The target is the plasmid stabilization system protein from the Microgenomates group, or possibly one domain of it.

Target sequence: MSEIDEPIYHVFFTKTSHKQYQKLDKLTQKKVDKAILRLQESPNQPNTERLVGHPEAGYRYRIGNYRMLFDIYPDNEIYILHIWPRGKDYKK

Starting antibody Fv, with heavy (H:) and light (L:) chains each numbered sequentially: VH: EVQLQQSGPELVKPGASVKISCKASGYTDRNFVIHWVKQSHGKSLEWVGYTYSLTDSVGYNQKFKSKATLTLDNSSRTAYMELRSLTSEDSAVYYCVREDHLGPGFSSFYWGQGTTLTVSS VL: DIKMTQSPSSMYASLGERVTITCKASQGLGNGLSWFQQKPGKSPKTLIYRTDALADGVPSRFSGSGSGQDYSLTISSLEYEDMGIYYCLQRKGMRLTFGAGTKLELK

Computed backbone of the complex, before any changes:
Amino acid sequence: MSEIDEPIYHVFFTKTSHKQYQKLDKLTQKKVDKAILRLQESPNQPNTERLVGHPEAGYRYRIGNYRMLFDIYPDNEIYILHIWPRGKDYKK
Amino acid sequence: EVQLQQSGPELVKPGASVKISCKASGYTDRNFVIHWVKQSHGKSLEWVGYTYSLTDSVGYNQKFKSKATLTLDNSSRTAYMELRSLTSEDSAVYYCVREDHLGPGFSSFYWGQGTTLTVSS
Amino acid sequence: DIKMTQSPSSMYASLGERVTITCKASQGLGNGLSWFQQKPGKSPKTLIYRTDALADGVPSRFSGSGSGQDYSLTISSLEYEDMGIYYCLQRKGMRLTFGAGTKLELK
Repeated sequence: MSEIDEPIYHVFFTKTSHKQYQKLDKLTQKKVDKAILRLQESPNQPNTERLVGHPEAGYRYRIGNYRMLFDIYPDNEIYILHIWPRGKDYKK
Repeated sequence: EVQLQQSGPELVKPGASVKISCKASGYTDRNFVIHWVKQSHGKSLEWVGYTYSLTDSVGYNQKFKSKATLTLDNSSRTAYMELRSLTSEDSAVYYCVREDHLGPGFSSFYWGQGTTLTVSS
Repeated sequence: DIKMTQSPSSMYASLGERVTITCKASQGLGNGLSWFQQKPGKSPKTLIYRTDALADGVPSRFSGSGSGQDYSLTISSLEYEDMGIYYCLQRKGMRLTFGAGTKLELK
């Protein structure tokens, strides 16, 4: 087992985004898990887009037909705020 | 309702090692943090370190880095703390603590029942 | 690293009395702090998270307040079941930091 130092960024779900994650199929959940590992290295990823003036979040990460919305907080914390279908209309 | 079940009390001799377990009940939640906390007879609480199941990562309070090894078995949802080269200074109650993130900068904490370690000659 | 200074270290109070316990952080806490209670021989139980949010099952006589560096826990009318040790707790990164505790005893 390899020893892993603390990541540069700590990535968390909120209560809301965790519920959204739990509703995803297993394949999509695995893609989200991989995106989280990449965000731990840096929020500046090829799939990351900065959202200027967006009311829901400052950043968006593309995952297939889904978008993972996140913000960056003090102390290198990243909170995933939403996981929505591409059309922003992930019906509840 | 999250529940943490810790292994039972340990009575050990100086120089030995001990491995304390903390099993999280409930369905597979790959997004949780387990902290370990030492409570000494002076009532002081000290953070030992953490494991994070989602990323399989671990971090330590520098004070405990040479004393403790923290691991997580995701298949059994069990966190472990191994304490080595035990001395009487290691006698304490050890807690595992689950951290749930509710929002940015917003966490709740759930405590295990504690594991009493007594190191005596 | 953040240092938490909790006051008082111990106190006696009468049933029905209003009790206030304070924690002062060495620097401002952007995300607030939590309070928990530990009775003798028992595991700790969370009372308050994010400064003023009451945890499930905690009686409404408990409340929290504060901002920046200064935080308090208040019991509006003390009951004998409230005896024990009270701690404040904050998280920065993954590190947890605790106050030294306030032992609350019945007068």

Every structure and binding outcome here comes from computation, and none has been measured.

The mutations H:T55S/H:L102D/L:G93K weaken predicted binding relative to the starting design, our first template. H:T55 hydrogen-bonds to Q40 (unprefixed residues belong to the target), and H:L102 makes a backbone hydrogen bond with K15. Neither replacement keeps a stable contact, and L:K93 finds no partner. The binder also moves, costing H:R30 its hydrogen bond to Y21 and its salt bridge with D33. With three mutations at once, the blame cannot be assigned.

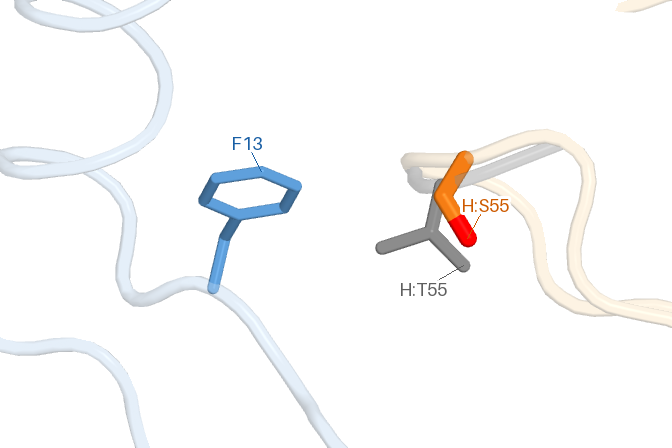
H:T55S near F13, with the old binder laid onto the new pose; in close-ups the old side chain is gray, the new one orange and target residues blue. Dashes in these pictures mark polar contacts in a single prediction; only those that persist from model to model count as bonds in the text.

If you make H:V33I/H:L54F/H:L102P, predicted binding goes up. In CDR-H1, H:I33 reaches F12, which valine did not. In CDR-H2, H:F54 trades leucine's contact with I36 for H18 and Y21 while keeping F13. In CDR-H3, H:P102 gives up the K15 bond and settles against F12. As the binder repositions, H:N31 bonds to the T14 backbone, and H:Y50 bonds to H10 and meets F12. Covering exposed aromatic rings with nonpolar side chains plausibly outweighs the lost bonds, including those of H:R30. This variant becomes the template.

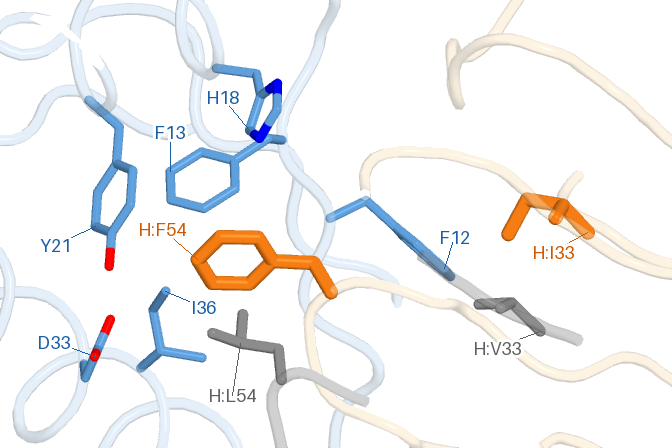
H:L54F and H:V33I with F12, F13, H18, Y21, D33 and I36.

Variant H:F54I/H:V58K has much lower predicted affinity than the template. Isoleucine keeps F13 and H18 but misses Y21. H:V58 rested against E6, whereas lysine only grazes D5, E6 and P7, so a positive charge near acidic residues does not guarantee a salt bridge. The binder shifts and loses the bond from H:N31 to T14.

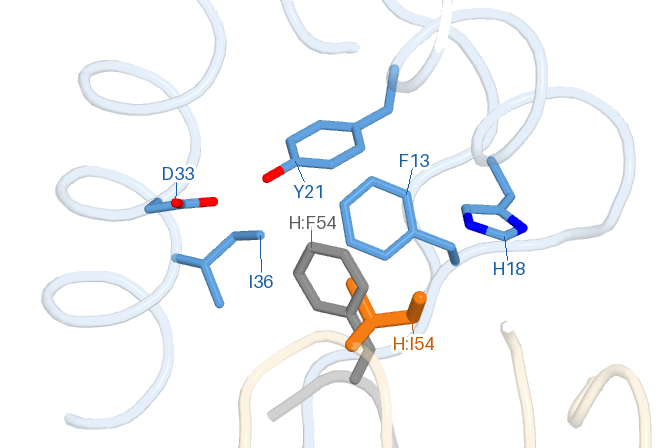
H:F54I with F13, H18, Y21, D33 and I36.

For H:T55D/H:D56E, predicted binding is lower. Both positions had only glancing contacts. Now H:D55 hydrogen-bonds to Q40, and H:E56 bonds to S2 and the I4 backbone. Meanwhile H:N31 loses T14, and H:Y50 loses H10 and F12. New bonds near the target's N-terminus seem a poor exchange for these central contacts.

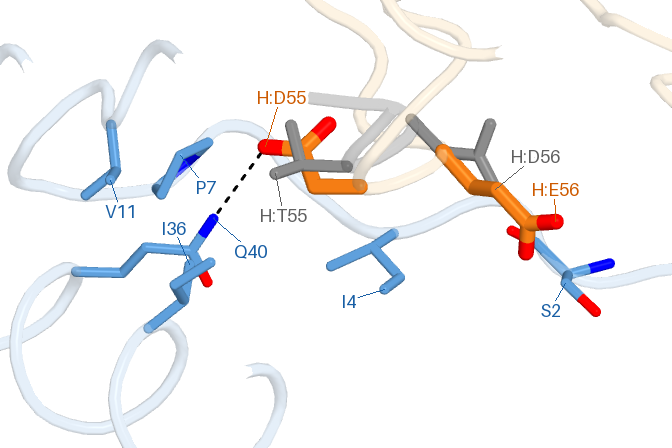
H:D56E and H:T55D with S2, I4, P7, V11, I36 and Q40.

The mutations H:G103E/L:L96G improve predicted binding over the template. H:G103 only brushed Y79, while glutamate lies against T14 and hydrogen-bonds to the K15 backbone, a partner given up earlier. Position L:96 has no stable target contact before or after, though nearby L:M94 gains contact with E77. The glutamate offers the more direct explanation, but an indirect effect of the glycine is possible. Both mutations join the template.

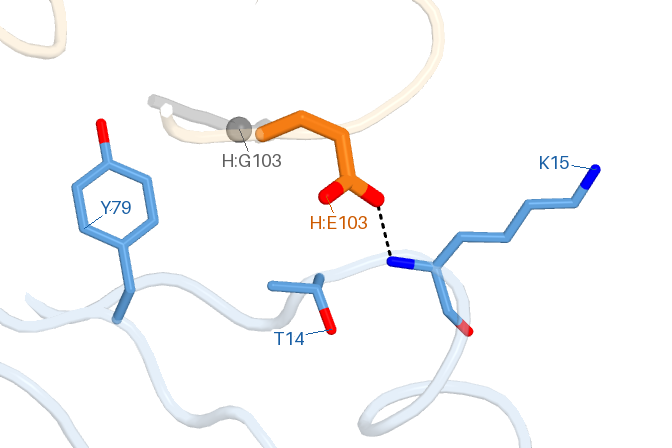
H:G103E with T14, K15 and Y79.

If you make H:Y52L/H:V58I/H:P104I, predicted binding drops sharply. In the template, H:Y52 lies against F12 and bonds to the F13 backbone, H:V58 touches I4 and E6, and H:P104 rests on Y73 and Y79. The variant cannot be placed reliably on the target, so there are no new contacts to interpret. Leucine cannot make tyrosine's side-chain hydrogen bond, which is one possible cause.

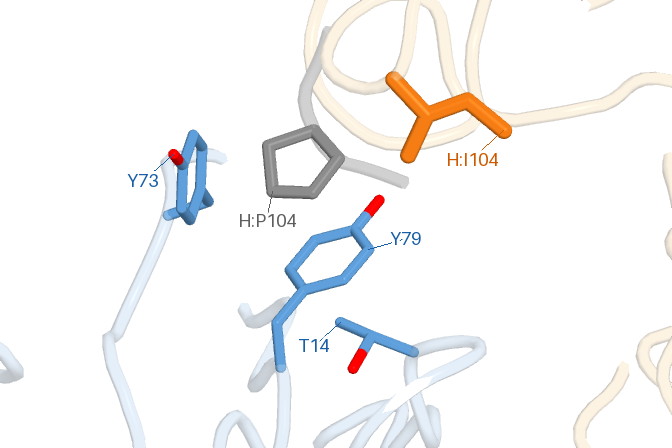
H:P104I with T14, Y73 and Y79, with the variant laid onto the template's pose.

Variant H:D29S/H:S57Y has far lower predicted affinity. Serine sits closer against H18 than aspartate did, and tyrosine extends the P7 contact of H:S57 to D5 and E6. But the binder moves: H:Y50 leaves F12, H:F54 leaves H18, and H:K65 switches its salt bridge from E6 to E3. Again, gains at the edge appear to cost contacts at the center.

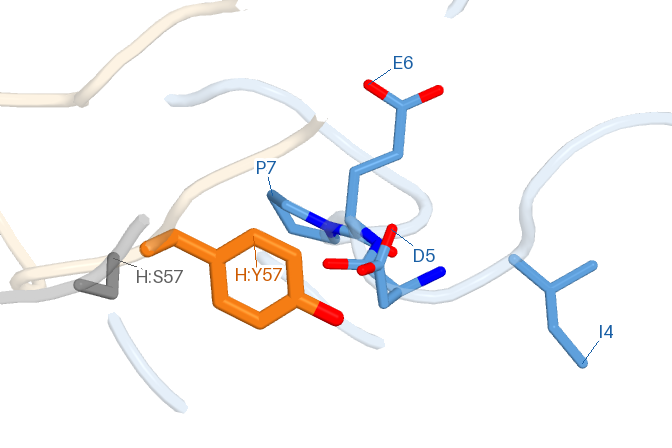
H:S57Y with I4, D5, E6 and P7, with the old binder laid onto the new pose.

For H:S57Y/L:M94G, predicted binding is lower. This time the tyrosine keeps P7, reaches H10 and Q40, and bonds to the V11 backbone. In CDR-L3, L:M94 covered F12, E77 and Y79 and bonded to E77 through its backbone, whereas glycine only skims E77. Removing methionine's nonpolar cover is a plausible cost.

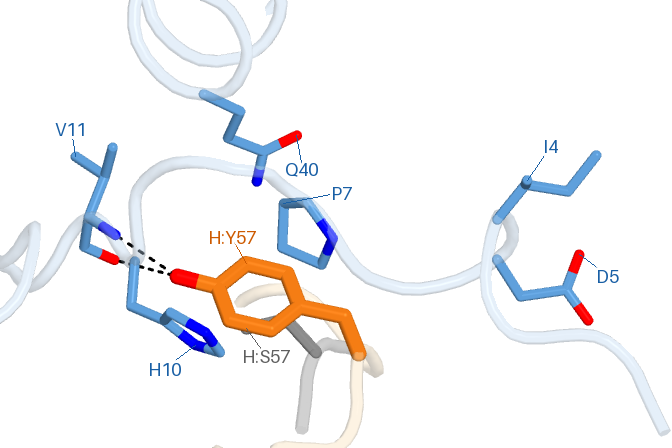
H:S57Y with I4, D5, P7, H10, V11 and Q40.

The mutations H:S57Y/L:G93N also weaken predicted binding. Tyrosine makes the same contacts as in the previous variant, and L:N93 bonds to D75, where glycine only brushed E77 and Y79. L:M94, though still present, loses contact with E77 and Y79. All three H:S57Y variants do worse, which casts suspicion on the tyrosine without isolating it.

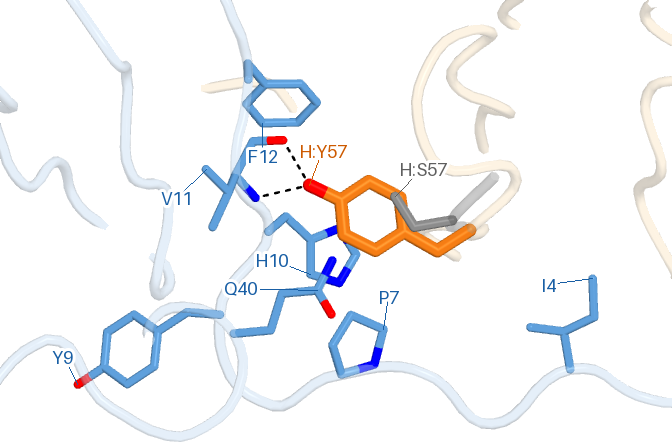
H:S57Y with I4, P7, Y9, H10, V11, F12 and Q40.

If you make H:T55S/H:P102A, predicted binding falls steeply. Position H:55 has only marginal contacts either way. H:P102 nestles among F12, F13 and Y79, and alanine exchanges these for the backbone bond to K15 that the original leucine made. The binder shifts, with H:N31 losing T14 and H:Y50 losing H10 and F12. Proline restricts its own backbone, so it may shape the loop as well as fill space.

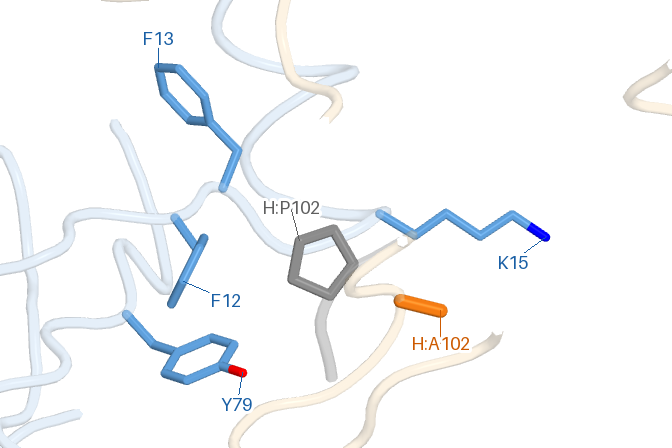
H:P102A with F12, F13, K15 and Y79.

Variant H:F54L/H:P104Y has much lower predicted affinity. Leucine keeps F13 and H18 but not Y21. Tyrosine retains proline's contacts with Y73 and Y79 and adds P74, yet its neighbor H:E103 loses the K15 bond and L:M94 loses Y79. A bulky residue in place of proline may distort CDR-H3.

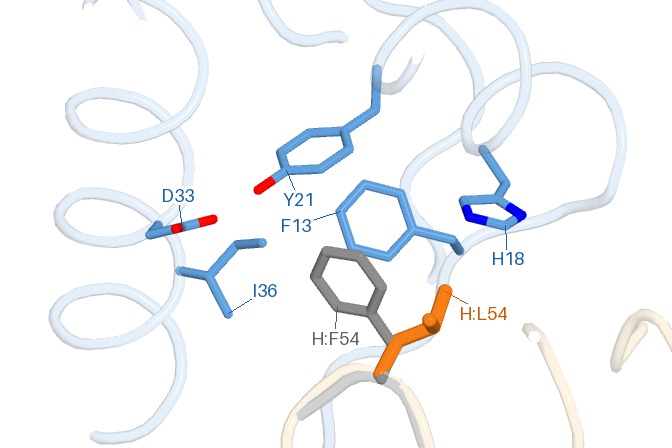
H:F54L with F13, H18, Y21, D33 and I36.

For H:D29G/H:P102R, predicted binding is far lower. Position H:29 stays at the fringe near H18. Like alanine, arginine at H:102 bonds to K15 through its backbone and abandons F12, F13 and Y79. The binder moves, and the same H:N31 and H:Y50 contacts disappear. When a small and a large replacement behave alike, the missing proline is a likelier cause than size.

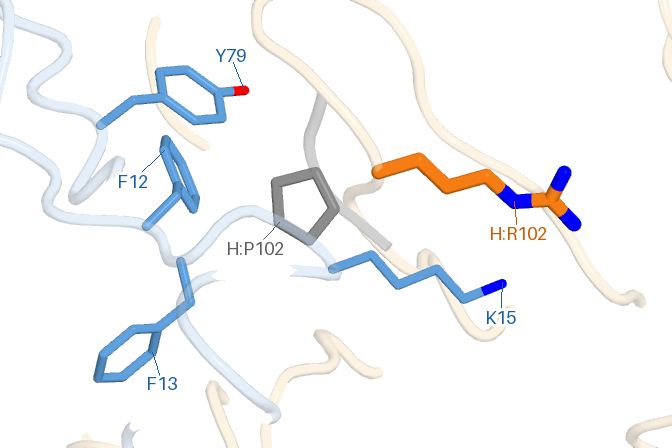
H:P102R with F12, F13, K15 and Y79.

The mutations H:D29V/H:N31Y/H:T55H greatly weaken predicted binding. Valine gains contact with H18, and histidine with L37. However, the small amide of H:N31 bonded to the backbone of F13 and T14, while tyrosine merely leans on F13. In the altered pose, H:Y52 moves its bond from F13 to V11, and H:F54 leaves F13 and H18. Exposed backbone here seems to need a precisely placed polar partner.

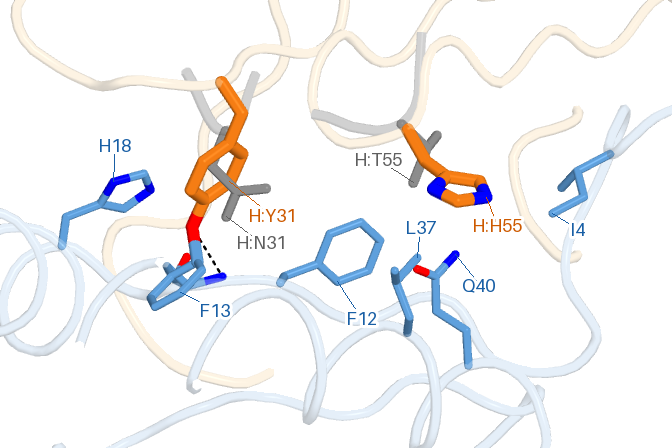
H:N31Y and H:T55H with I4, F12, F13, H18, L37 and Q40, with the old binder laid onto the new pose.

If you make H:F54L/H:D56N, predicted binding stays about the same, and the template is kept. Leucine again holds F13 and H18 without Y21, and position H:56 only grazes I4 as either residue. Unless asparagine compensates, the Y21 contact is dispensable. That points to H:P104Y as the main problem in H:F54L/H:P104Y, and cautions against crediting phenylalanine alone for the first improvement.

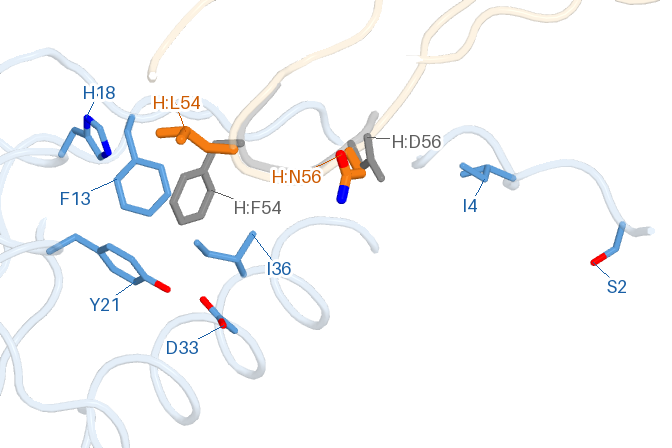
H:F54L and H:D56N with S2, I4, F13, H18, Y21, D33 and I36.

Variant H:D29E/H:Y52E has far lower predicted affinity. Position H:29 remains marginal, near H18 and Q22. At H:52, glutamate keeps neither the F12 contact nor the F13 backbone bond, and the displaced binder again loses T14 from H:N31, and H10 and F12 from H:Y50. A carboxylate is probably a poor substitute for a ring beside phenylalanine.

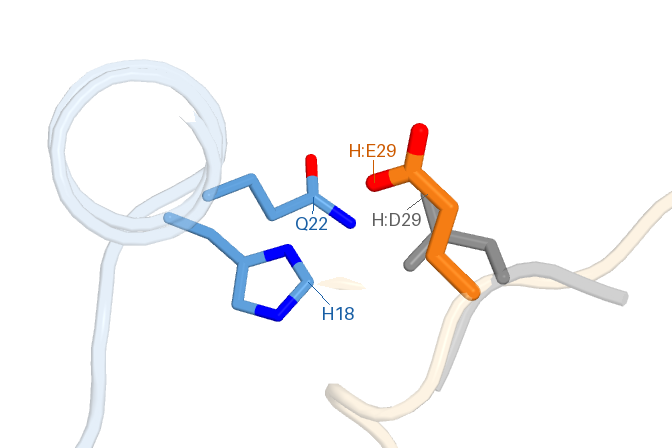
H:D29E with H18 and Q22.

For H:Y52K/H:T55Q, predicted binding is much lower, and no trustworthy complex emerges. H:T55 only skimmed V11, I36 and Q40, so losing tyrosine's hold on F12 and F13 is the likelier cause, although glutamine may contribute. Neither charge has worked at H:52.

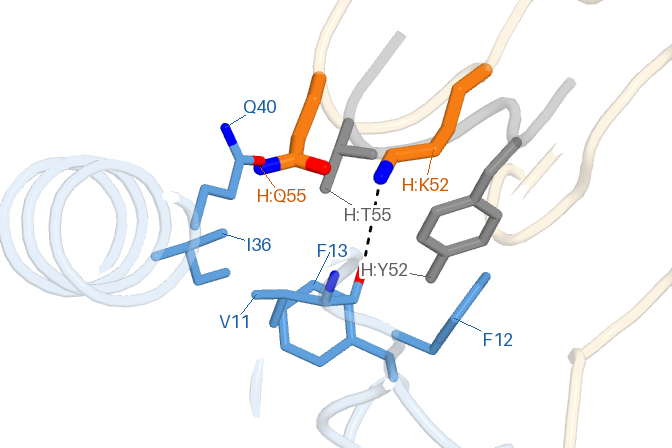
H:Y52K and H:T55Q with V11, F12, F13, I36 and Q40.

The mutations H:S57W/H:P102M/H:P104M strongly weaken predicted binding. Tryptophan keeps P7 and adds Q40, but H:M102 has no lasting contact and H:M104 retains only Y73. The binder shifts, with the familiar losses at H:N31 and H:Y50. Methionine is nonpolar but flexible, so this fits the idea that the prolines contribute shape.

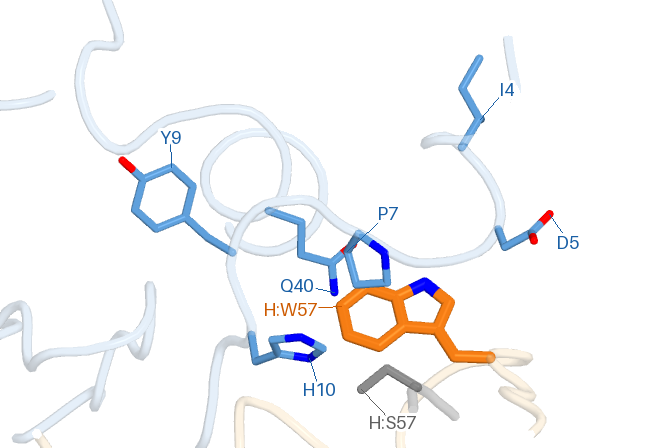
H:S57W with I4, D5, P7, Y9, H10 and Q40.

If you make H:Y52F/H:H101I, predicted binding goes down substantially. Phenylalanine still meets F12 but lacks the hydroxyl for bonding to the F13 backbone. Isoleucine leaves histidine's partner, K15, for F12 and Y79. The binder moves, and the same H:N31 and H:Y50 contacts break. The ring alone may be insufficient at H:52, though H:H101I could share the blame.

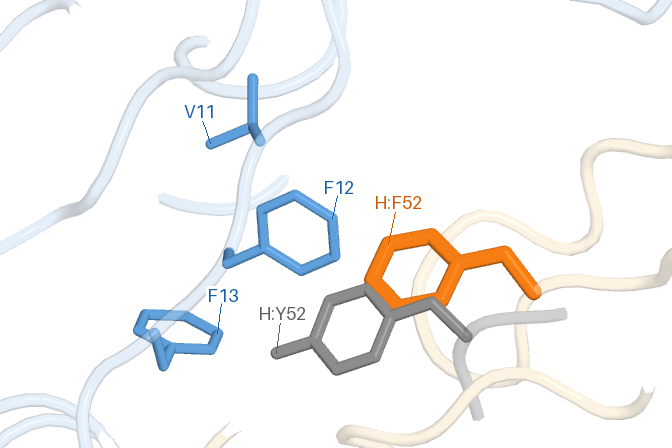
H:Y52F with V11, F12 and F13.

The best design overall carries H:V33I/H:L54F/H:L102P/H:G103E/L:L96G. It is predicted to bind far better than the starting design, with a confidently modelled interface.

Final sequence: VH: EVQLQQSGPELVKPGASVKISCKASGYTDRNFIIHWVKQSHGKSLEWVGYTYSFTDSVGYNQKFKSKATLTLDNSSRTAYMELRSLTSEDSAVYYCVREDHPEPGFSSFYWGQGTTLTVSS VL: DIKMTQSPSSMYASLGERVTITCKASQGLGNGLSWFQQKPGKSPKTLIYRTDALADGVPSRFSGSGSGQDYSLTISSLEYEDMGIYYCLQRKGMRGTFGAGTKLELK

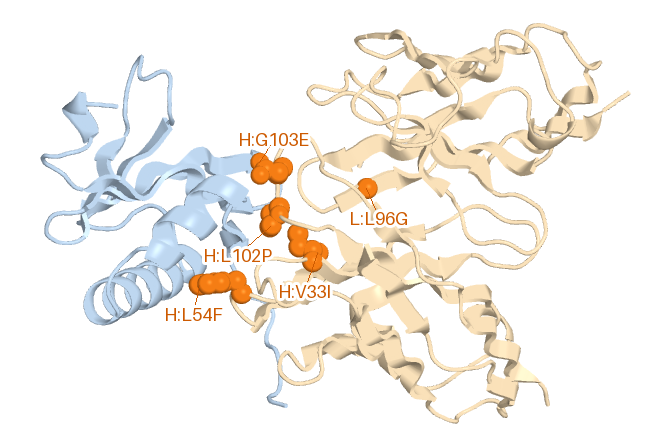
The final complex, with the target pale blue, the binder pale orange and side chains that differ from the start as orange spheres.

The predictions favor a binder that surrounds the target's F12 with nonpolar surface, here from H:I33, H:Y50, H:Y52, H:P102 and L:M94. They also favor hydrogen bonds along the same stretch: H:Y50 to H10, H:Y52 and H:N31 to the F13 backbone, H:N31 to the T14 backbone, and H:E103 to the K15 backbone. Tyrosine suits H:52, apparently by supplying both ring and hydroxyl. Prolines suit H:102 and H:104, beside Y79 and the neighboring aromatics. H:54 appears to need a hydrophobic side chain against F13 and H18, with either phenylalanine or leucine serving. At the edges, H:K65 pairs with E6 and L:R95 with D75.

The predictions disfavor variants that replace either proline or H:Y52, put large aromatics at H:31 or H:57, or strip the side chain from L:94, although each of these was tested alongside other mutations. Above all, they disfavor gaining peripheral contacts at the price of the hold on H10 through K15.